The binder covers an exposed sheet edge and a neighbouring loop on an aspartyl protease from the TACK group. The patch is mixed: greasy side chains, a few polar ones, an arginine, and strand backbone free to pair. The binder is a nanobody that reaches it mainly with its long CDR3, helped by CDR2 and one CDR1 residue. Structures and outcomes alike are computed: each result is a modelled shift in binding, and nothing here was measured at the bench. Numbering simply runs along each chain, so it isn't a standard antibody scheme.

Target sequence: MLEPLIRENDMGKTMITIKLYGPSGTAELESLVDTGVTFTKISRSLASKIGLKPKRNILTQVATGEFVSRSAGTLEGELEGVKDLIPVVIGEDHEPAVIGYTTLEILGFKVNPITEKLESTHAVEY

Starting binder: QVQLVESGGGLVQAGDSLRLSCAASGRTFSSYNMGWFRQALGKEREFVAVISASGGSTYYTDSVKGRFTISRDNAKNTVYLQMNSLKPEDTAVYYCARTLRRHIDFDNLEAAFDYWGQGTQVTVSS

Predicted starting complex, target first:
């Protein structure tokens, strides 16, 4: 009887599903959260499907030191019933989607670094 | 503290070349990405070129690509902009700036760069 090694390989990853609202439709994005990444990245085909029209470029320096320009825009995102405008960058269709930390902050969530579960930060009032 | 001082501007004819220099004072010049920007009369400041801290990677706005070359000499704490085939639309005040940030949002340059020089005027007559 073999214990599946997949459980050990899945540790350290946070997967969530966010709902995206664009001018031409909506979509659900199931994706890894990467708190080391500033902006949520969606595919070009998904952006086109929901009618996102990017309004600007963001210049990104990748780990090699190379500069890459990515088209960027905003759209409404929803996570666990919380809905707000989030920034997104558009990647190529072969690139995996990723949910960046600014999306979590805007929607009032964080990843617990021990449990690797999503936690709400909304209840704090001044 | 740190200063960035641009020089090399002037009045030239269309088709001429100019070389701008930006001398940095202070320590740690080799740790910063460096950029050149310009602001024409009545317009917003715009991105021209950026060079990585090591000098190994560059990026240019489309209107100067193939005509302008950014370079740096970390031993002299200096960044350069070689401007060839100058056009009247290149007329502007040129600024150098530094950043440790890996993301440059062209609609919010002051958040992207933490220190700016005072500028040098380049005027290209037709």
């Amino acid at each position: 009887m073999l214990e599946p090694l997949i459980r050990e390989n899945d540790m350290g990853k946070t997967m969530i599903t966010i709902k995206l609202y664009g001018p031409s439709g909506t979509a659900e994005l199931e994706s890894l959260v990467d708190t080391g990444v500033t902006f949520t990245k969606i595919s070009r085909s998904l952006a086109s499907k929901i009618g996102l029209k990017p309004k600007r470029n963001i210049l990104t320096q990748v780990a090699t030191g190379e500069f890459v320009s990515r088209s960027a825009g905003t759209l409404e995102g929803e996570l666990e019933g919380v809905k707000d405008l989030i920034p997104v960058v558009i990647g190529e269709d072969h690139e995996p989607a990723v949910i960046g930390y600014t999306t979590l902050e805007i929607l009032g969530f964080k990843v617990n670094p021990i449990t690797e579960k999503l936690e709400s930060t909304h209840a704090v009032e001044y | 503290q740190v200063q960035l001082v641009e020089s090399g501007g002037g009045l030239v004819q269309a088709g001429d070349s100019l070389r701008l220099s930006c001398a940095a004072s202070g320590r740690t010049f080799s740790s910063y990405n460096m950029g050149w920007f310009r602001q024409a009369l009545g317009k917003e400041r715009e991105f021209v070129a950026v060079i990585s801290a090591s000098g190994g990677s560059t990026y240019y706005t489309d209107s100067v690509k193939g005509r302008f070359t950014i370079s740096r000499d970390n031993a002299k704490n200096t960044v350069y902009l070689q401007m060839n085939s100058l056009k009247p639309e290149d007329t502007a005040v040129y600024y150098c700036a530094r950043t440790l940030r890996r993301h440059i949002d062209f609609d919010n340059l002051e958040a992207a760069f933490d220190y700016w020089g005072q500028g040098t005027q380049v005027t290209v007559s037709s």

At the start, binder I104 and R102 pair backbone to backbone with target L59 and Q61. Binder D105 forms a salt bridge with target R56, while V50, S52, S57 and Y59 from CDR2 gather around target F67. Each variant below is compared with the parent sequence, meaning the best design so far.

The first variant is R101E, in CDR3. It is predicted to bind the target more strongly than the parent sequence, so it becomes the new parent. The contacts don't really explain this: R101 has no lasting contact with the target, and E101 only grazes target T38. The change reverses a charge near the interface, but the model gives no clear partner for it.

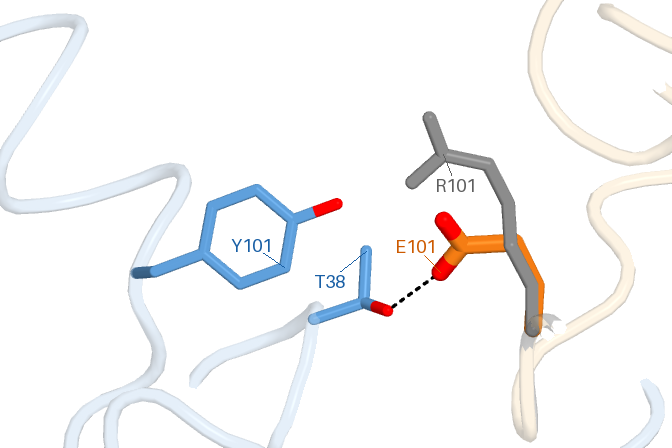
Close-up of R101E, with the old binder laid onto the new pose: old side chain gray, new one orange, and target residues T38 and Y101 blue. Throughout, dashed lines are the polar contacts of just the one model drawn; some don't hold up in repeat predictions, and the text doesn't count them.

Next comes H103E + F106L, also in CDR3. Predicted binding to the target: upward, and both changes are carried forward. H103 rests against target T38, F39 and T60 and hydrogen bonds to T60. E103 instead hydrogen bonds to the backbone of T38 and F39 and keeps its contact with F39. L106 still sits against target L59, as F106 does. A plausible reading is that the acid suits the exposed loop backbone while leucine preserves the greasy contact, but the two changes share the credit.

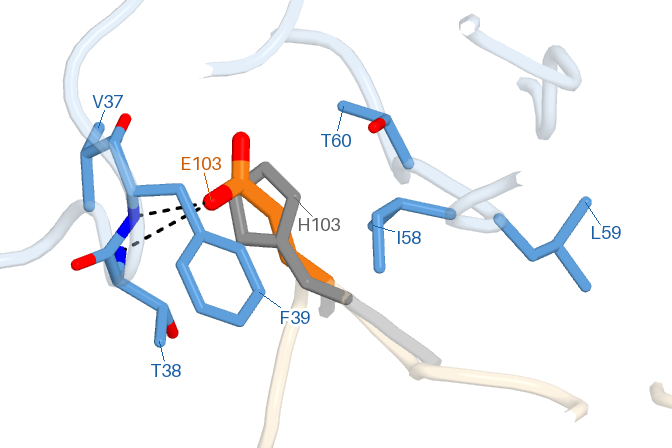
Close-up of H103E, with target residues V37, T38, F39, I58, L59 and T60.

L100V + I104K changes two more CDR3 positions. The predicted outcome for engagement of the target is a large loss, and the parent sequence stays. Position 100 has no target contact before or after. K104 keeps the backbone pairing with target L59 but loses the side-chain contact that I104 makes there. Probably a charged lysine is a poor replacement for a greasy side chain against a leucine. Binder S57 also shifts its hydrogen bond from the backbone of target G65 to that of F67 and loses its packing against F67, while L109 picks up a contact with L59.

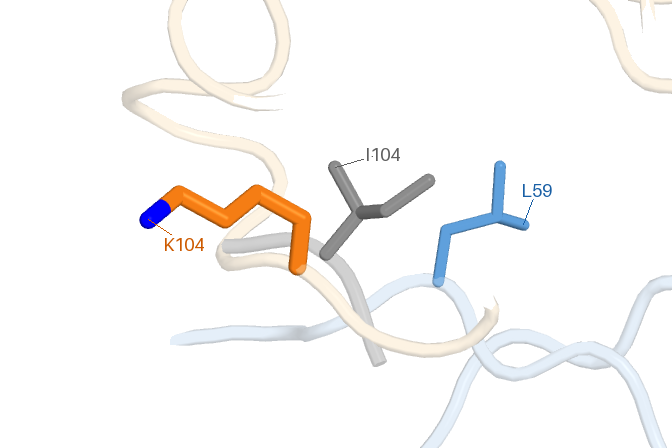
Close-up of I104K, with target residue L59.

N108D is a single change towards the end of CDR3. This variant is predicted to be about the same as the parent sequence in binding, so it isn't adopted. N108 only brushes target R56, and D108 doesn't touch the target in any lasting way. With so little contact to lose, a neutral result is unsurprising.

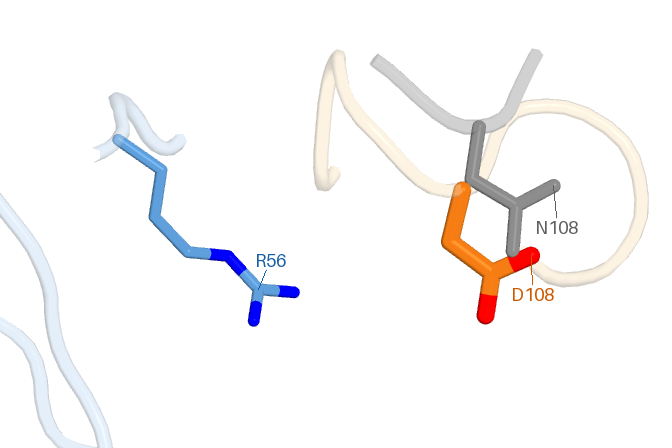
Close-up of N108D, with target residue R56.

E101W + R102T + L106R alters three CDR3 positions at once. The thing to know about it is that it is predicted to weaken the interaction with the target severely; the parent sequence stands. The variant's modelled placement is too uncertain to read new contacts from. In the parent, E101 grazes T38, R102 pairs with and rests against Q61, and L106 covers L59. Putting a charged arginine where leucine meets L59 may well hurt, but the three changes can't be separated.

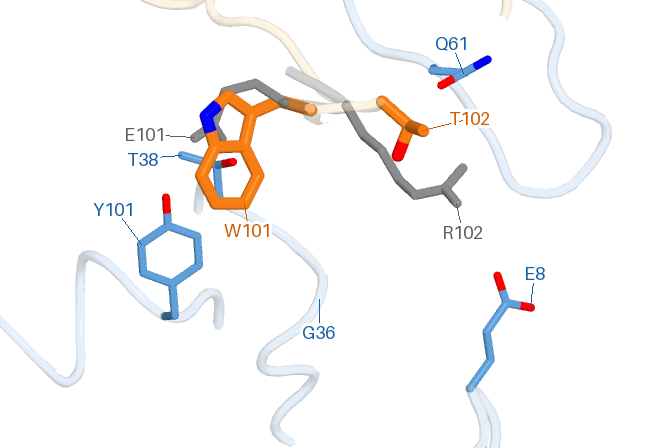
Close-up of E101W and R102T, with the variant laid onto the earlier design's pose and target residues E8, G36, T38, Q61 and Y101.

D105N is a lone change in CDR3, nearly identical in size but without the charge. It is predicted to compromise affinity for the target badly, and it is dropped. D105 forms the salt bridge with target R56 and also lies against I58. The model doesn't place the variant reliably, so its own contacts can't be described. The likely reason is the missing negative charge opposite R56.

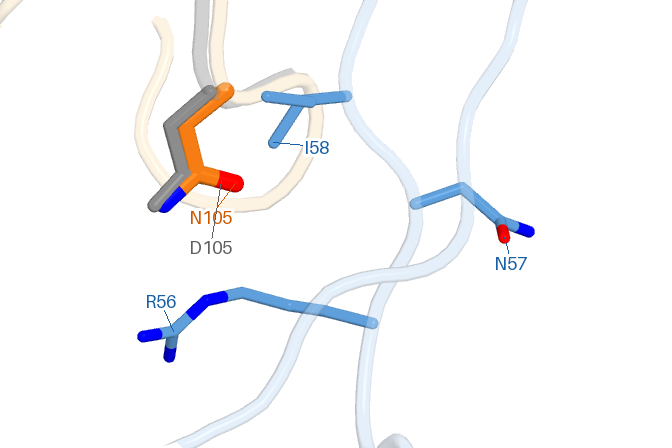
Close-up of D105N, with target residues R56, N57 and I58.

R102G + E103H removes one CDR3 side chain and restores the starting histidine at the next position. On predicted binding to the target, the variant is far weaker than the parent sequence, which remains in place. G102 keeps the backbone pairing with Q61 and adds a backbone hydrogen bond to T60, but the arginine's packing on Q61 is gone. H103 touches T38, F39 and T60 and hydrogen bonds to T38, yet gives up E103's bonds to the loop backbone. S57 again moves its hydrogen bond to the F67 backbone and loses its packing there. Losing the arginine side chain and the acid together may be the problem; their shares are unknown.

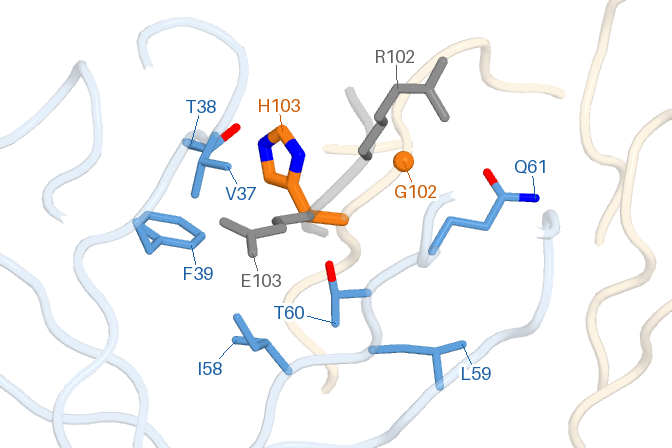
Close-up of E103H and R102G, with target residues V37, T38, F39, I58, L59, T60 and Q61.

S52R + I104Q + L106P touches CDR2 once and CDR3 twice. Predicted binding to the target: sharply downward, with no change of parent. Again there is no dependable pose for the variant. What is at stake is S52's contact with F67, I104's pairing and packing at L59, and L106's contact with L59. Swapping isoleucine for polar glutamine plausibly costs greasy contact, though any of the three could be responsible.

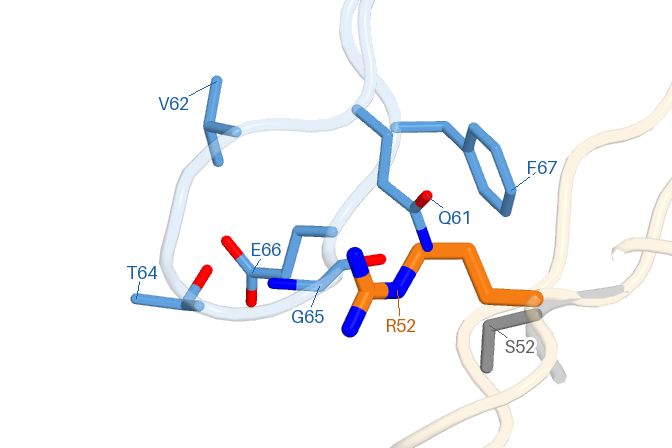
Close-up of S52R, with the variant laid onto the earlier design's pose and target residues Q61, V62, T64, G65, E66 and F67.

S52M + R102L pairs a CDR2 change with a CDR3 one. Its predicted outcome for engagement of the target is a large loss, so neither change is kept. The model can't settle the variant's position with confidence. S52 is a small residue against F67, and R102 lies along polar Q61; a greasy leucine may suit Q61 less well, but the methionine could equally be at fault.

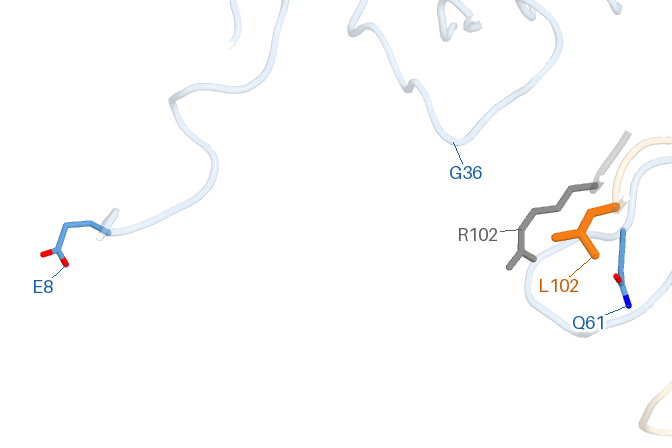
Close-up of R102L, with target residues E8, G36 and Q61.

T99L + L100V + D105Y makes three changes in CDR3. This variant is predicted to be a much stronger binder than the parent sequence, and it becomes the new parent. L99 now reaches target F67, which T99 doesn't. V100, like L100, makes no lasting contact. Y105 gives up the salt bridge but spreads over target F39, R56 and I58. Around them, N33 gains contact with F67, while S57 trades its F67 packing for E66 and its hydrogen bond moves from the G65 backbone to that of F67. A large aromatic side chain probably suits this mostly greasy pocket, though the gain belongs to the set.

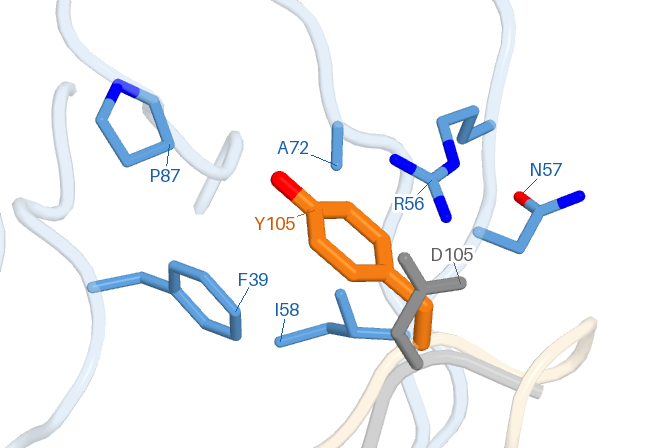
Close-up of D105Y, with target residues F39, R56, N57, I58, A72 and P87.

Y105G strips that position down to a glycine. The thing to know about it is that it is predicted to weaken the interaction with the target greatly, so Y105 stays. G105 just grazes I58, and L106 loses its backbone pairing and packing with target N57. S57 also lets go of E66. New contacts from F47 and I104 to L59, and from D107 to R56, evidently don't compensate. The simplest inference is that glycine has no side chain to fill the tyrosine's space.

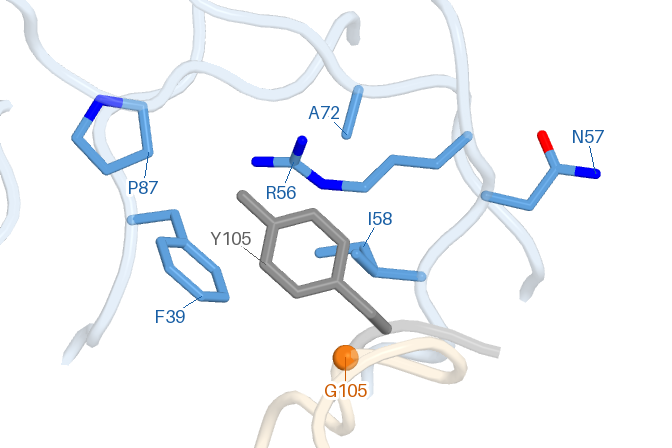
Close-up of Y105G, with target residues F39, R56, N57, I58, A72 and P87.

S57T + R102K + L109V spans CDR2 and CDR3 with three conservative-looking changes. It is predicted to compromise affinity for the target heavily, and the parent sequence holds. T57 hydrogen bonds to the G65 backbone and touches G65 and E66. K102 bonds to the G36 backbone instead of pairing with Q61, and V109 no longer reaches L59, though I104 now does. Elsewhere, Y59 loses S69, L99 loses F67, and E103 loses its bond to the T38 backbone. The shorter valine may simply fall short of L59, but no single change can be blamed.

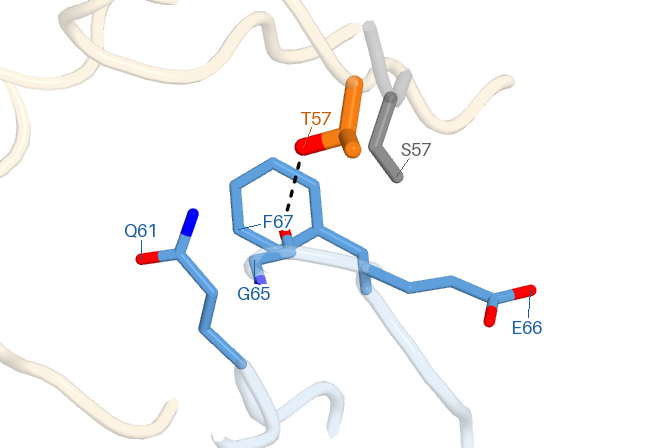
Close-up of S57T, with target residues Q61, G65, E66 and F67.

I104L + Y105T changes two adjacent CDR3 residues. On predicted binding to the target, this variant is far weaker than the parent sequence and is set aside. Its pose is unreliable, so only the old contacts can be discussed: I104 pairs with the L59 backbone, and Y105 covers F39, R56 and I58. Threonine is much smaller than tyrosine and has no ring, which may leave that area poorly covered; the leucine's part is unclear.

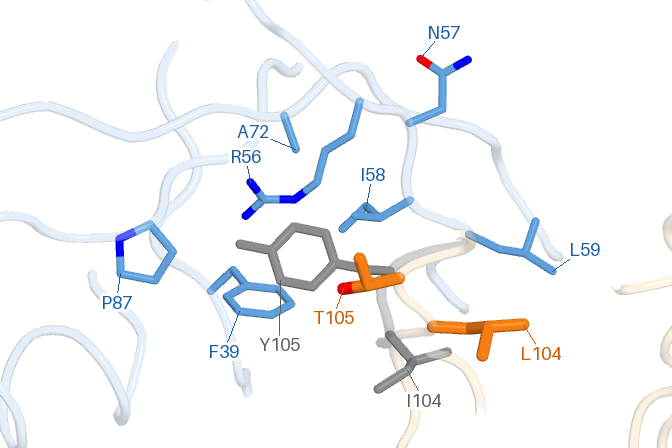
Close-up of Y105T and I104L, with target residues F39, R56, N57, I58, L59, A72 and P87.

S57E is a single CDR2 change. Predicted binding to the target: no real movement, so the parent sequence is retained. E57 loses the hydrogen bond to the F67 backbone but lies against G65, E66 and F67, where S57 touches only E66. Y59 drops S69 and L99 drops F67. Perhaps the larger side chain's added contact offsets what is lost, including any repulsion from the target's own acidic E66.

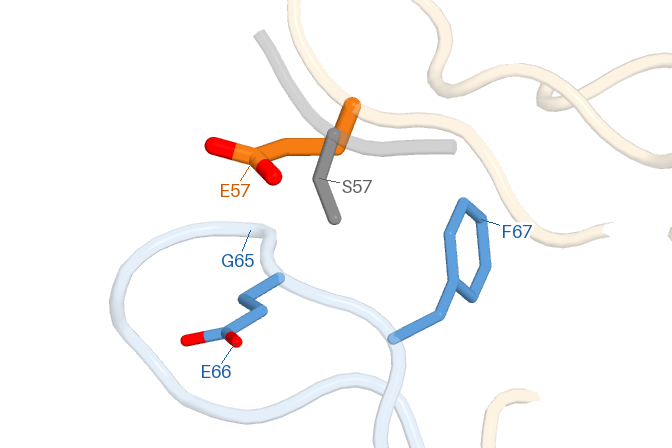
Close-up of S57E, with target residues G65, E66 and F67.

Y105T tests the threonine by itself. The predicted outcome for engagement of the target is a large loss, and the tyrosine is kept. T105 makes only glancing contact with R56, N57 and I58, and none with F39. S57 returns to the G65 backbone and F67, giving up E66; I104 gains L59, and L99 loses F67. The small side chain probably can't replace the tyrosine's broad contact. This change alone is enough for a large predicted drop, so the earlier pair says little about I104L.

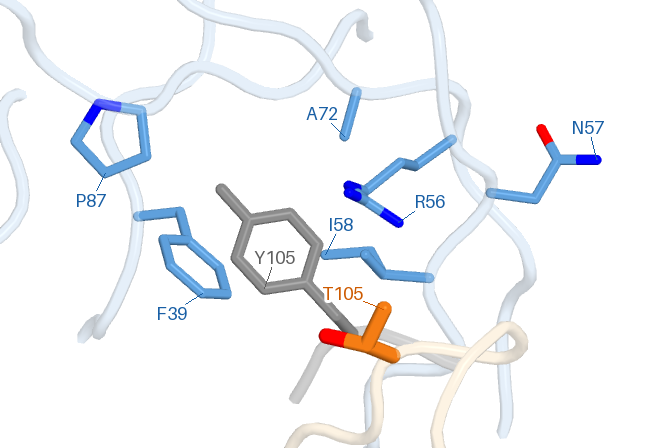
Close-up of Y105T, with target residues F39, R56, N57, I58, A72 and P87.

The overall best is therefore the T99L + L100V + D105Y variant, which also carries R101E, H103E and F106L. It is predicted to bind far more strongly than the starting binder.

Best design: QVQLVESGGGLVQAGDSLRLSCAASGRTFSSYNMGWFRQALGKEREFVAVISASGGSTYYTDSVKGRFTISRDNAKNTVYLQMNSLKPEDTAVYYCARLVEREIYLDNLEAAFDYWGQGTQVTVSS

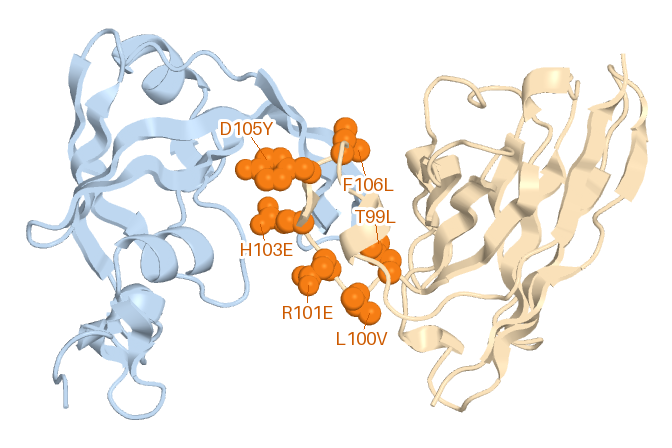
The whole final complex, with the target pale blue, the binder pale orange, and the side chains that differ from the start shown as orange spheres.

So what does this target want? The predictions favor a CDR3 that pairs along the strand and fills the space beside it. Position 105 is the clearest: use a large aromatic such as tyrosine over target F39, R56 and I58. Glycine and threonine each fail there alone, and asparagine fails in place of the original aspartate. D107 can still provide a negative charge for R56, as it does in the final model.

Near target L59, keep greasy side chains at 104, 106 and 109. Lysine, glutamine and leucine at 104, arginine and proline at 106, and valine at 109 all appear in losing variants, but always with other changes. Keep arginine at 102, beside Q61, with the same caution: threonine, glycine, leucine and lysine were never tried there alone. An acid at 103 looks well suited to the T38 and F39 backbone, and glutamate beats arginine at 101, though for no visible reason.

Around target F67, the model favors a greasy residue at 99, small S52, and the existing N33, V50 and Y59, which were never varied. Position 57 accepts serine or glutamate, and 108 accepts asparagine or aspartate, so neither looks like the place to seek large gains. Above all, avoid shrinking 105 or putting charge against L59.